# Side-chain swaps in a nanobody against a HigB toxin

The target was a bacterial HigB family toxin from a type II toxin-antitoxin system.

Target sequence: MHWYRTLKSAQVGSFAELRALFPSADQVGSLTVFNIGGNTARLIAAVHYNRQKVYIRAVLTHAEYDKGAWKE

Starting nanobody, numbered sequentially along the chain: QVQLVESGGRLVQTGGSLRLSCAASGDTFSIALVGWFRQAPGKEREFVAAIFWSVGITYYADSVAGRFTISRDNAKNTVALQMNSLKPEDTAIYYCAADLLGNPDDDFDYWGQGTQVTVSS

Co-folded model of the target and the binder:
Amino acid sequence: MHWYRTLKSAQVGSFAELRALFPSADQVGSLTVFNIGGNTARLIAAVHYNRQKVYIRAVLTHAEYDKGAWKE
Amino acid sequence: QVQLVESGGRLVQTGGSLRLSCAASGDTFSIALVGWFRQAPGKEREFVAAIFWSVGITYYADSVAGRFTISRDNAKNTVALQMNSLKPEDTAIYYCAADLLGNPDDDFDYWGQGTQVTVSS
Repeated sequence: MHWYRTLKSAQVGSFAELRALFPSADQVGSLTVFNIGGNTARLIAAVHYNRQKVYIRAVLTHAEYDKGAWKE
Repeated sequence: QVQLVESGGRLVQTGGSLRLSCAASGDTFSIALVGWFRQAPGKEREFVAAIFWSVGITYYADSVAGRFTISRDNAKNTVALQMNSLKPEDTAIYYCAADLLGNPDDDFDYWGQGTQVTVSS
């Protein structure tokens, strides 16, 4: 499933609605973390629900994600 | 600023193969995703395939899955689209597009000028 097209077409208004489409999504501070590629990587985004905009901040392997540099 | 230049479009016969290339230059470290789109005369532009720049995860439209392969050459900052088992309905102008990290608009921000693919019966 193409996460980008799914997210854009659904026009979700909150993290709760987003989590219904992506059950493994996580909210860490102001960022939303998606599992992609069959859980082989993490996509980190800022999701602005009121403007229906998604800003990709990073796309990381598990090892890169675990180091936590993306939280800065 | 990212510049994208497509190449490789030409006339091929039904059942044939063709490889398109997209060369990226400029601020290539900011690229999150590169996609291929196509537009046939009188139709809206449609998604074909995309690849995540850093992790190599790929996505395909149902209409091309199993026939087309997107790949990235990290050393050359290029993305390729290998198109096999071509059909007349694959005839279109093919565009390469990039979505950048941190841009305020999450749609594809930069587009090439396109390369024509024509599949004859």

Nothing here was measured; every structure and every effect on binding is a prediction.

## Trial 1: threonine 58 to proline, aspartate 106 to methionine

Together, these swaps in CDR2 and CDR3 were predicted to boost binding over the starting design. Asp106 had formed a salt bridge with the target's Lys8 and a backbone hydrogen bond to Tyr4, resting against both and Val54. Met106 traded these for packing against Trp3 and Tyr4, aromatic helix residues that plausibly suited its flexible, nonpolar side chain. Position 58 had no stable contact before or after, though proline may have helped indirectly. The variant became the template, the best design so far and the base for further swaps.

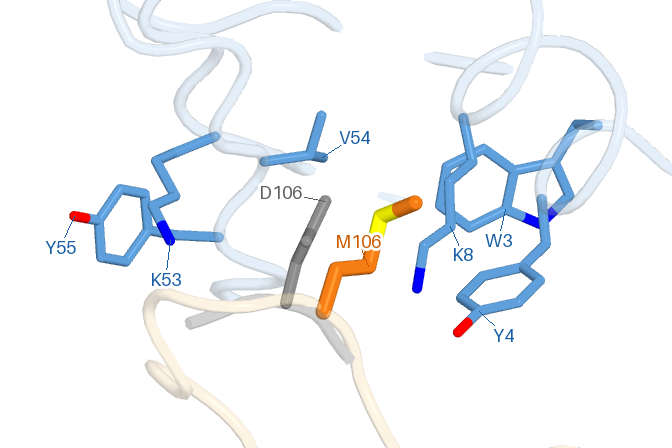
Aspartate 106 (gray) to methionine (orange), with target residues including Trp3, Tyr4 and Lys8 in blue. These views use one predicted model apiece and draw its polar contacts as dashes; some don't hold up in repeat predictions, and the text doesn't count them.

## Trial 2: isoleucine 57 to leucine, leucine 101 to valine

This pair was predicted to diminish binding, and the template stayed as it was. Ile57 in CDR2 had lain against the target's Ile36 and Gly37, and Leu101 in CDR3 against Ile56. The variant could not be placed reliably, so its contacts were unknown. Both swaps preserved hydrophobicity, which suggested that shape or reach mattered at one site or both.

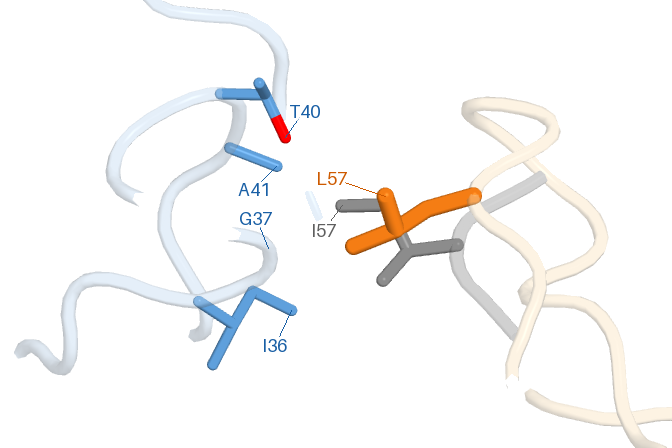
Isoleucine 57 to leucine, beside the target's Ile36, Gly37, Thr40 and Ala41.

## Trial 3: serine 54 to arginine, phenylalanine 108 to tryptophan

Predicted binding diminished with these two swaps, and neither was kept. In CDR2, Ser54's hydrogen bond to the backbone of the target's Val59 gave way to a salt bridge from Arg54 to Glu64. In CDR3, Trp108 hydrogen-bonded to the target's Tyr4, whereas Phe108 had lacked a steady partner. Polar groups must shed water to pair up, so the new interactions may not have repaid the loss.

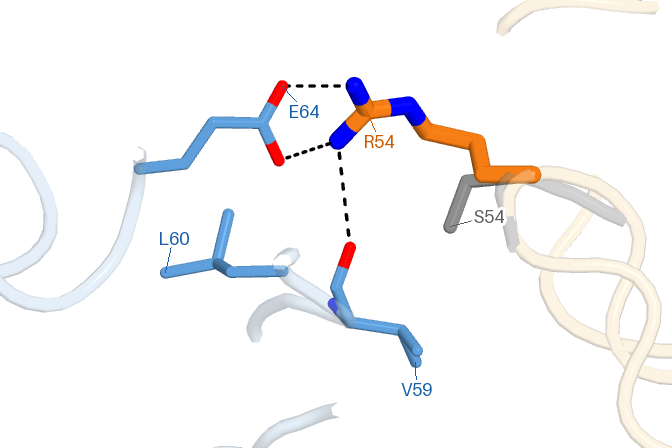
Serine 54 to arginine, with the target's Val59, Leu60 and Glu64.

## Trial 4: isoleucine 57 to histidine, tyrosine 59 to histidine

Two histidines in CDR2 were predicted to diminish binding sharply and were discarded. Ile57 had covered the target's Ile36 and Gly37, while Tyr59 only grazed His2, Trp3 and Ile36. A polar imidazole may have been a poor substitute for isoleucine there, but no trustworthy model of the complex emerged to support that reading.

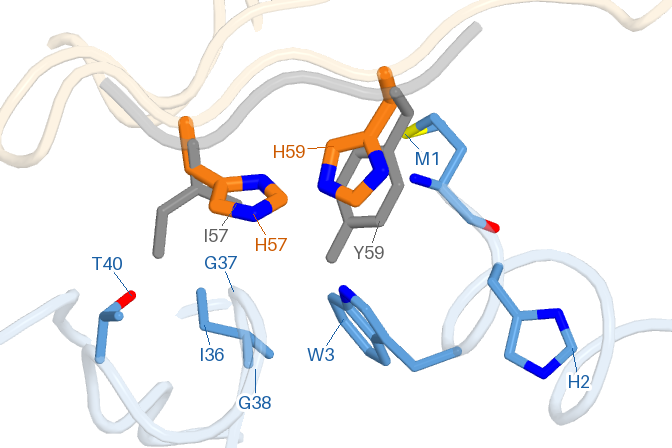
Isoleucine 57 and tyrosine 59 to histidine, near the target's His2, Trp3, Ile36 and Gly37.

## Trial 5: asparagine 103 to glycine, aspartate 107 to phenylalanine

These CDR3 swaps were predicted to diminish binding, leaving the template in place. Asn103 had merely brushed the target's Val54 and Tyr55, and Asp107 had no persistent contact in this template. The variant's placement was uncertain, and the old contacts did not explain the result. Glycine may have loosened the loop.

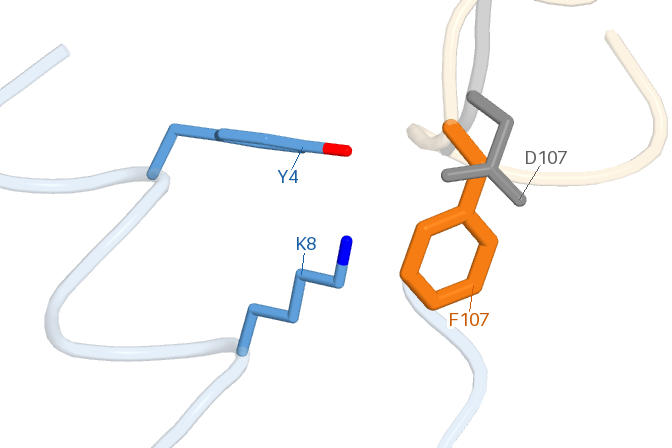
Aspartate 107 to phenylalanine, with the target's Tyr4 and Lys8.

## Trial 6: proline 104 to tyrosine

On its own, tyrosine at 104 diminished predicted binding and was dropped. Pro104 in CDR3 had sat against Tyr55 on a target strand, while the variant found no dependable position. Proline both restrains a backbone and packs well on aromatic rings, and a much larger residue with a freer backbone may have forfeited either benefit.

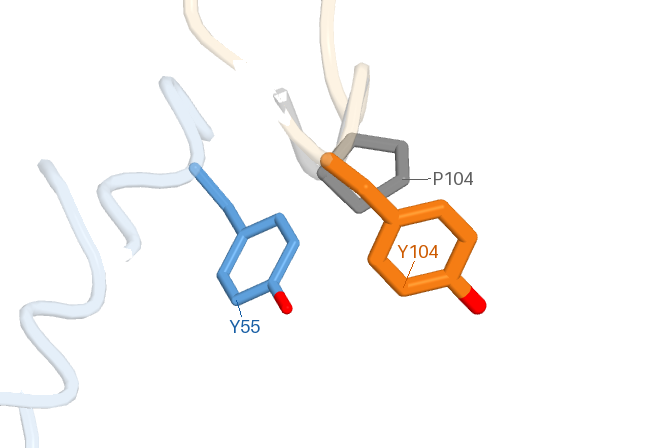
Proline 104 to tyrosine, beside the target's Tyr55.

## Trial 7: aspartate 99 to leucine

Leucine at this CDR3 position was predicted to boost binding greatly. Asp99 had made no lasting contact, but Leu99 packed against the target's Tyr4. The nanobody's Leu33 joined it on that ring, while Met106 lost its packing there. Farther away, Val55 reached the target's Thr61, and Pro104 gained a main-chain hydrogen bond with the target's Val54.

Replacing a carboxylate, which is costly to bury, with hydrocarbon probably gave Tyr4 a better surface to settle on. This design became the template.

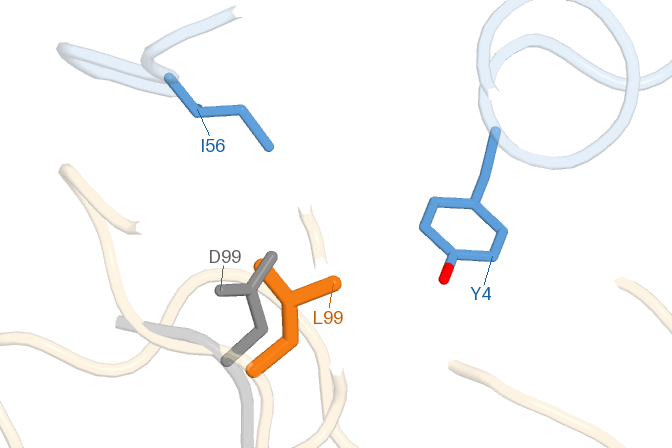
Aspartate 99 to leucine, with the target's Tyr4 and Ile56.

## Trial 8: alanine 32 to leucine, phenylalanine 52 to isoleucine

A boost in predicted binding followed these swaps, and both entered the template. In CDR1, Leu32 met the target's Ile56 as alanine had, with more nonpolar surface to offer. In CDR2, Ile52 kept phenylalanine's contact with the target's Val59 but exchanged Ile36 and Leu43 for Trp3.

Elsewhere on the nanobody, Tyr59 gained a hydrogen bond to Trp3, and Leu101 and Pro104 picked up the target's Arg57 and Lys53, respectively. Val55 left the target's Ala41, Ile57 left Ile36, and Pro104's bond to Val54 disappeared. The overall fit apparently improved, though neither swap could be credited alone.

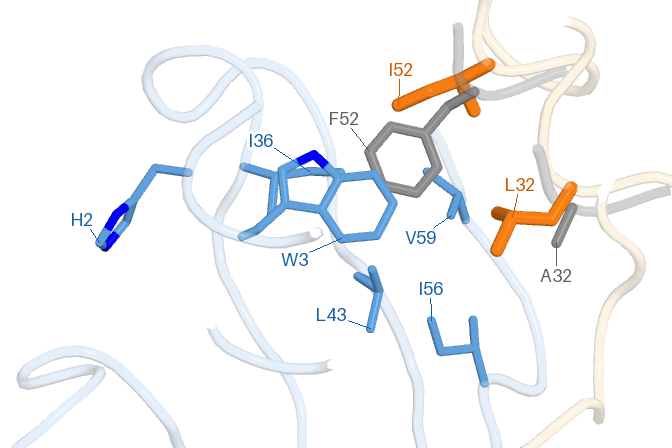
Phenylalanine 52 to isoleucine and alanine 32 to leucine, with the target's Trp3, Ile36, Leu43, Ile56 and Val59.

## Trial 9: methionine 106 to aspartate

Restoring aspartate was predicted to diminish binding severely, so methionine stayed. By now Met106 was nestled among the target's Tyr4, Leu7, Lys8 and Ile56, with backbone hydrogen bonds to Tyr4 and Lys8. Asp106 scarcely reached those two. The nanobody's Leu33, Ile52 and Leu101 also lost packing, despite new backbone bonds from Asn103 and Pro104 to Lys8. This single swap isolated methionine's value and suggested that nonpolar bulk mattered more here than a charge complementary to Lys8.

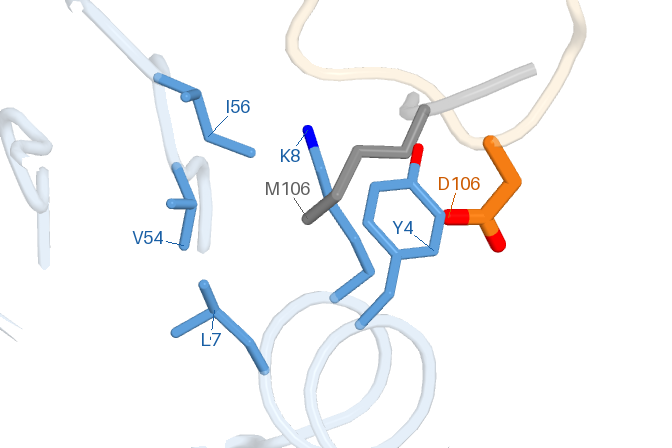
Methionine 106 to aspartate, among the target's Tyr4, Leu7, Lys8, Val54 and Ile56.

## Trial 10: glycine 102 to serine, phenylalanine 108 to glutamate

Predicted binding diminished steeply with this CDR3 pair, which was set aside. Gly102 had shared a main-chain hydrogen bond with the target's Ile56, and Phe108 had lightly touched Tyr4. No reliable complex was obtained. Serine might have disturbed the backbone pairing, or glutamate might have put an unwelcome charge near Tyr4; the two effects could not be separated.

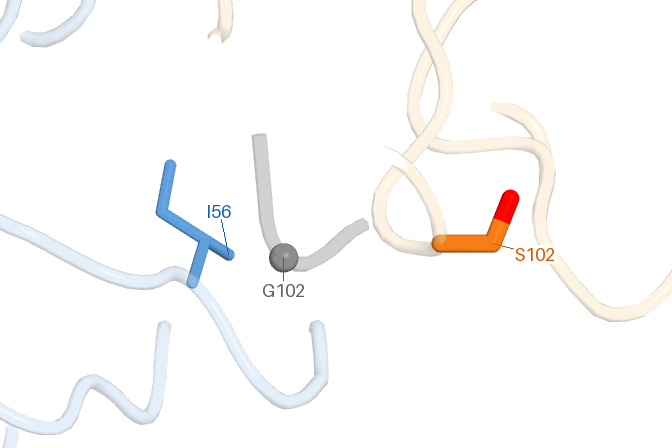
Glycine 102 to serine beside the target's Ile56, with the variant overlaid on the template's pose.

## Trial 11: alanine 50 to lysine

A lysine here in CDR2 was predicted to diminish binding greatly and was not retained. Like alanine, it only skimmed the target's Met1. However, the nanobody's Leu33 lost Met1 and Tyr4, and Ile52 lost Trp3. New contacts from Val55 to the target's Ala41, Ile57 to Ile36 and Pro104 to Tyr4 evidently did not compensate. The long, charged side chain may have unsettled the packing around the target's N-terminus.

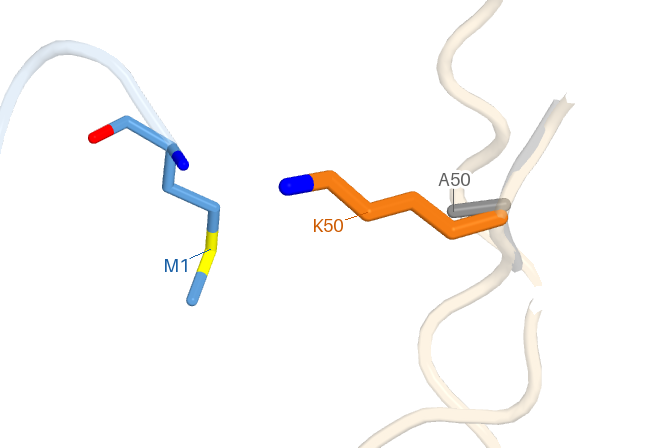
Alanine 50 to lysine, near the target's Met1.

## Trial 12: isoleucine 52 to phenylalanine, proline 104 to alanine

The combination strongly diminished predicted binding, and the template stood. Phe52 held the target's Trp3 and Val59 and added Ile36, while Ala104 kept Tyr55 but lost Lys53. The nanobody's Leu33 also came away from Met1 and Tyr4, and Leu101 from Arg57. Either a bulkier CDR2 or a less rigid CDR3 could have caused those wider losses.

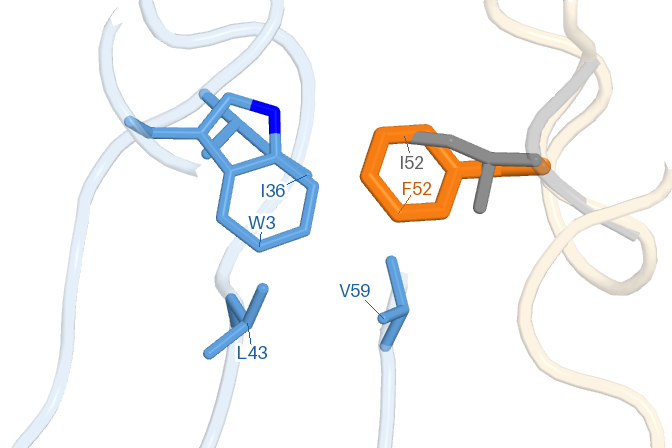
Isoleucine 52 to phenylalanine, with the target's Trp3, Ile36, Leu43 and Val59.

## Trial 13: isoleucine 57 to proline, methionine 106 to aspartate

These swaps were predicted to diminish binding by a wide margin and were dropped. They replaced the residue resting on the target's Gly37 and the one spanning its Tyr4, Leu7, Lys8 and Ile56. The new arrangement was too uncertain to read. Aspartate alone had been very costly in trial 9, so proline's share remained unknown.

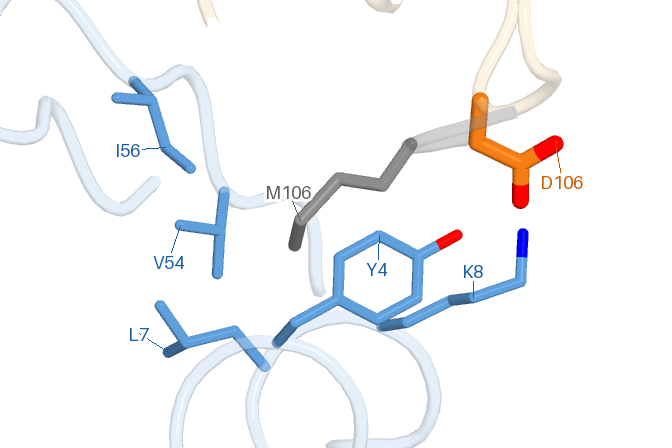
Methionine 106 to aspartate, overlaid on the template's pose near the target's Tyr4, Leu7, Lys8 and Ile56.

## Trial 14: tyrosine 59 to aspartate, leucine 101 to valine

Binding was predicted to diminish markedly, and neither swap survived. Tyr59 had engaged the target's Met1 and Trp3. Asp59 instead lay along His2, Trp3 and Tyr4, bonded to the backbone of Tyr4 and Arg5, and formed a salt bridge with Arg5. The shorter Val101 lost the target's Ile56 and hardly reached Arg57.

The nanobody's Phe47 now met Tyr4 and Arg5, while Ser54 lost its bond to Val59. The binder seemed to have shifted, gaining helix contacts at the expense of the strand.

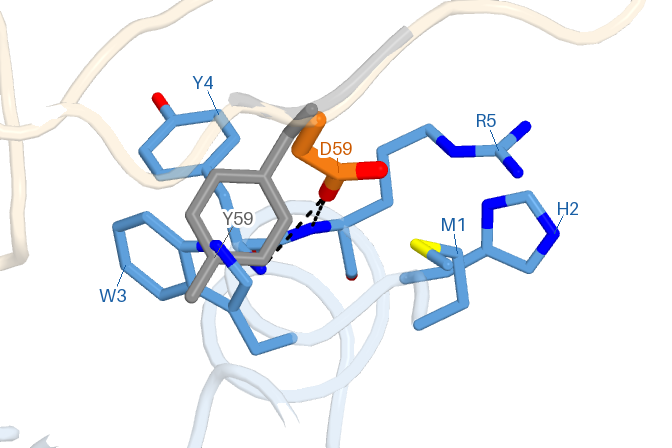
Tyrosine 59 to aspartate beside the target's Met1 through Arg5, with the old binder overlaid on the new pose.

## Trial 15: serine 54 to isoleucine, methionine 106 to aspartate

This pair was predicted to diminish binding heavily, so the template was unchanged. Lacking a hydroxyl, Ile54 lost the hydrogen bond to the target's Val59, and Asp106 made only glancing contact with Tyr4 and Lys8. Some packing appeared elsewhere, but the nanobody's Leu33 again left Tyr4. The loss of methionine could have accounted for much of the decline.

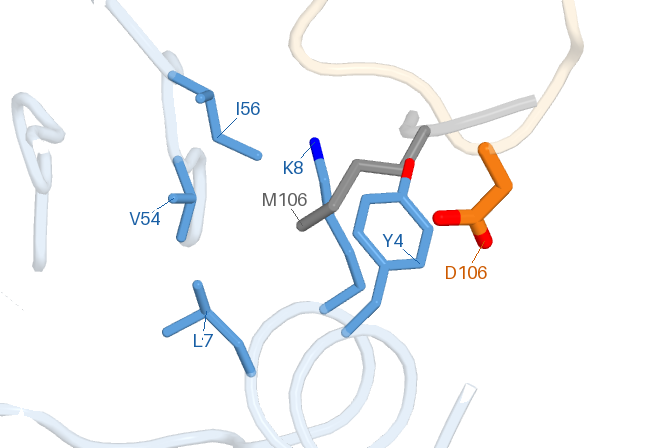
Methionine 106 to aspartate, facing the target's Tyr4, Leu7, Lys8 and Ile56.

## Trial 16: isoleucine 57 to asparagine, leucine 99 to phenylalanine

Modelled binding was greatly diminished by these swaps, and both were discarded. Ile57 had contacted the target's Gly37, and Leu99 its Tyr4, but the variant had no convincing placement. Asparagine may have been too polar, or phenylalanine too bulky for the space beside Tyr4.

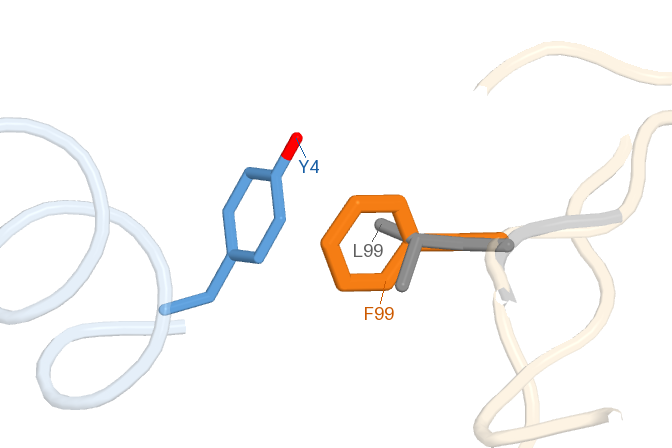
Leucine 99 to phenylalanine beside the target's Tyr4, with the variant overlaid on the template's pose.

## Trial 17: glycine 102 to valine, aspartate 105 to tryptophan

These CDR3 swaps left predicted binding essentially unchanged, and the template was retained. Val102 preserved the main-chain bond with the target's Ile56 and added packing against Tyr55 and Arg57, so glycine was not indispensable. Trp105 only grazed the target's Lys8 and Lys53, where Asp105 had made a backbone hydrogen bond and a salt bridge, respectively. A gain and a loss may have cancelled.

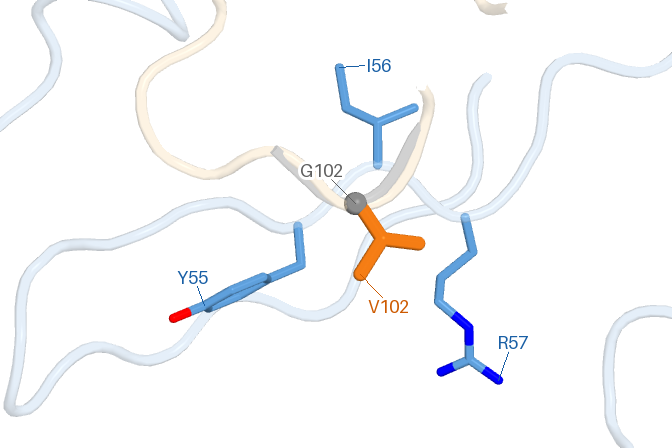
Glycine 102 to valine, with the target's Tyr55, Ile56 and Arg57.

## The final design and what the target wants

The best design was the template from trial 8, carrying Leu32, Ile52, Pro58, Leu99 and Met106. Together these swaps were predicted to boost binding greatly over the start, and the interface was modelled with confidence.

Final sequence: QVQLVESGGRLVQTGGSLRLSCAASGDTFSILLVGWFRQAPGKEREFVAAIIWSVGIPYYADSVAGRFTISRDNAKNTVALQMNSLKPEDTAIYYCAALLLGNPDMDFDYWGQGTQVTVSS

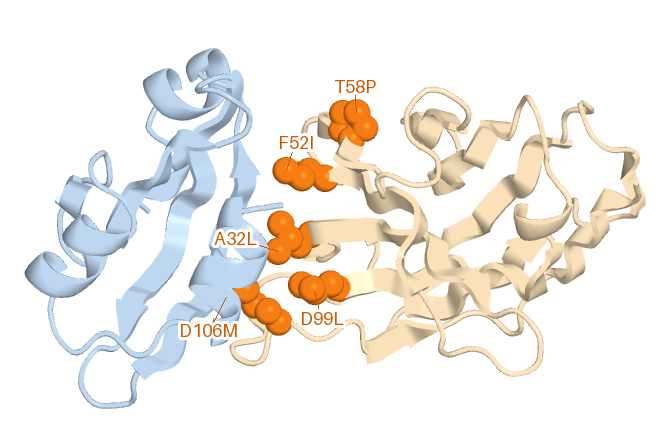
The final complex, with the target pale blue, the nanobody pale orange and the side chains changed from the start as orange spheres.

The predictions favored nonpolar side chains against the target's N-terminal helix: Leu33, Leu99 and Met106 around Tyr4, with methionine also reaching Leu7, Lys8 and Ile56. Single swaps gave the clearest support at 99 and 106.

Along the target's strand from Lys53 to Leu60, they favored aliphatic packing from the nanobody's Leu32, Ile52, Val55 and Leu101, proline at 104, and hydrogen bonds to the target backbone from Ser54 and the main chain at 102. The binder's Ile57 covered Gly37, Tyr59 bonded to Trp3, and Asp105 and Asp107 paired with Lys53 and Lys8. Most of these positions were changed only in pairs or not at all, so their needs were less certain.

The predictions argued against aspartate at 99 or 106, lysine at 50 and tyrosine at 104, and, more tentatively, against replacing Ile57 or gaining a salt bridge at the cost of existing packing and backbone hydrogen bonds.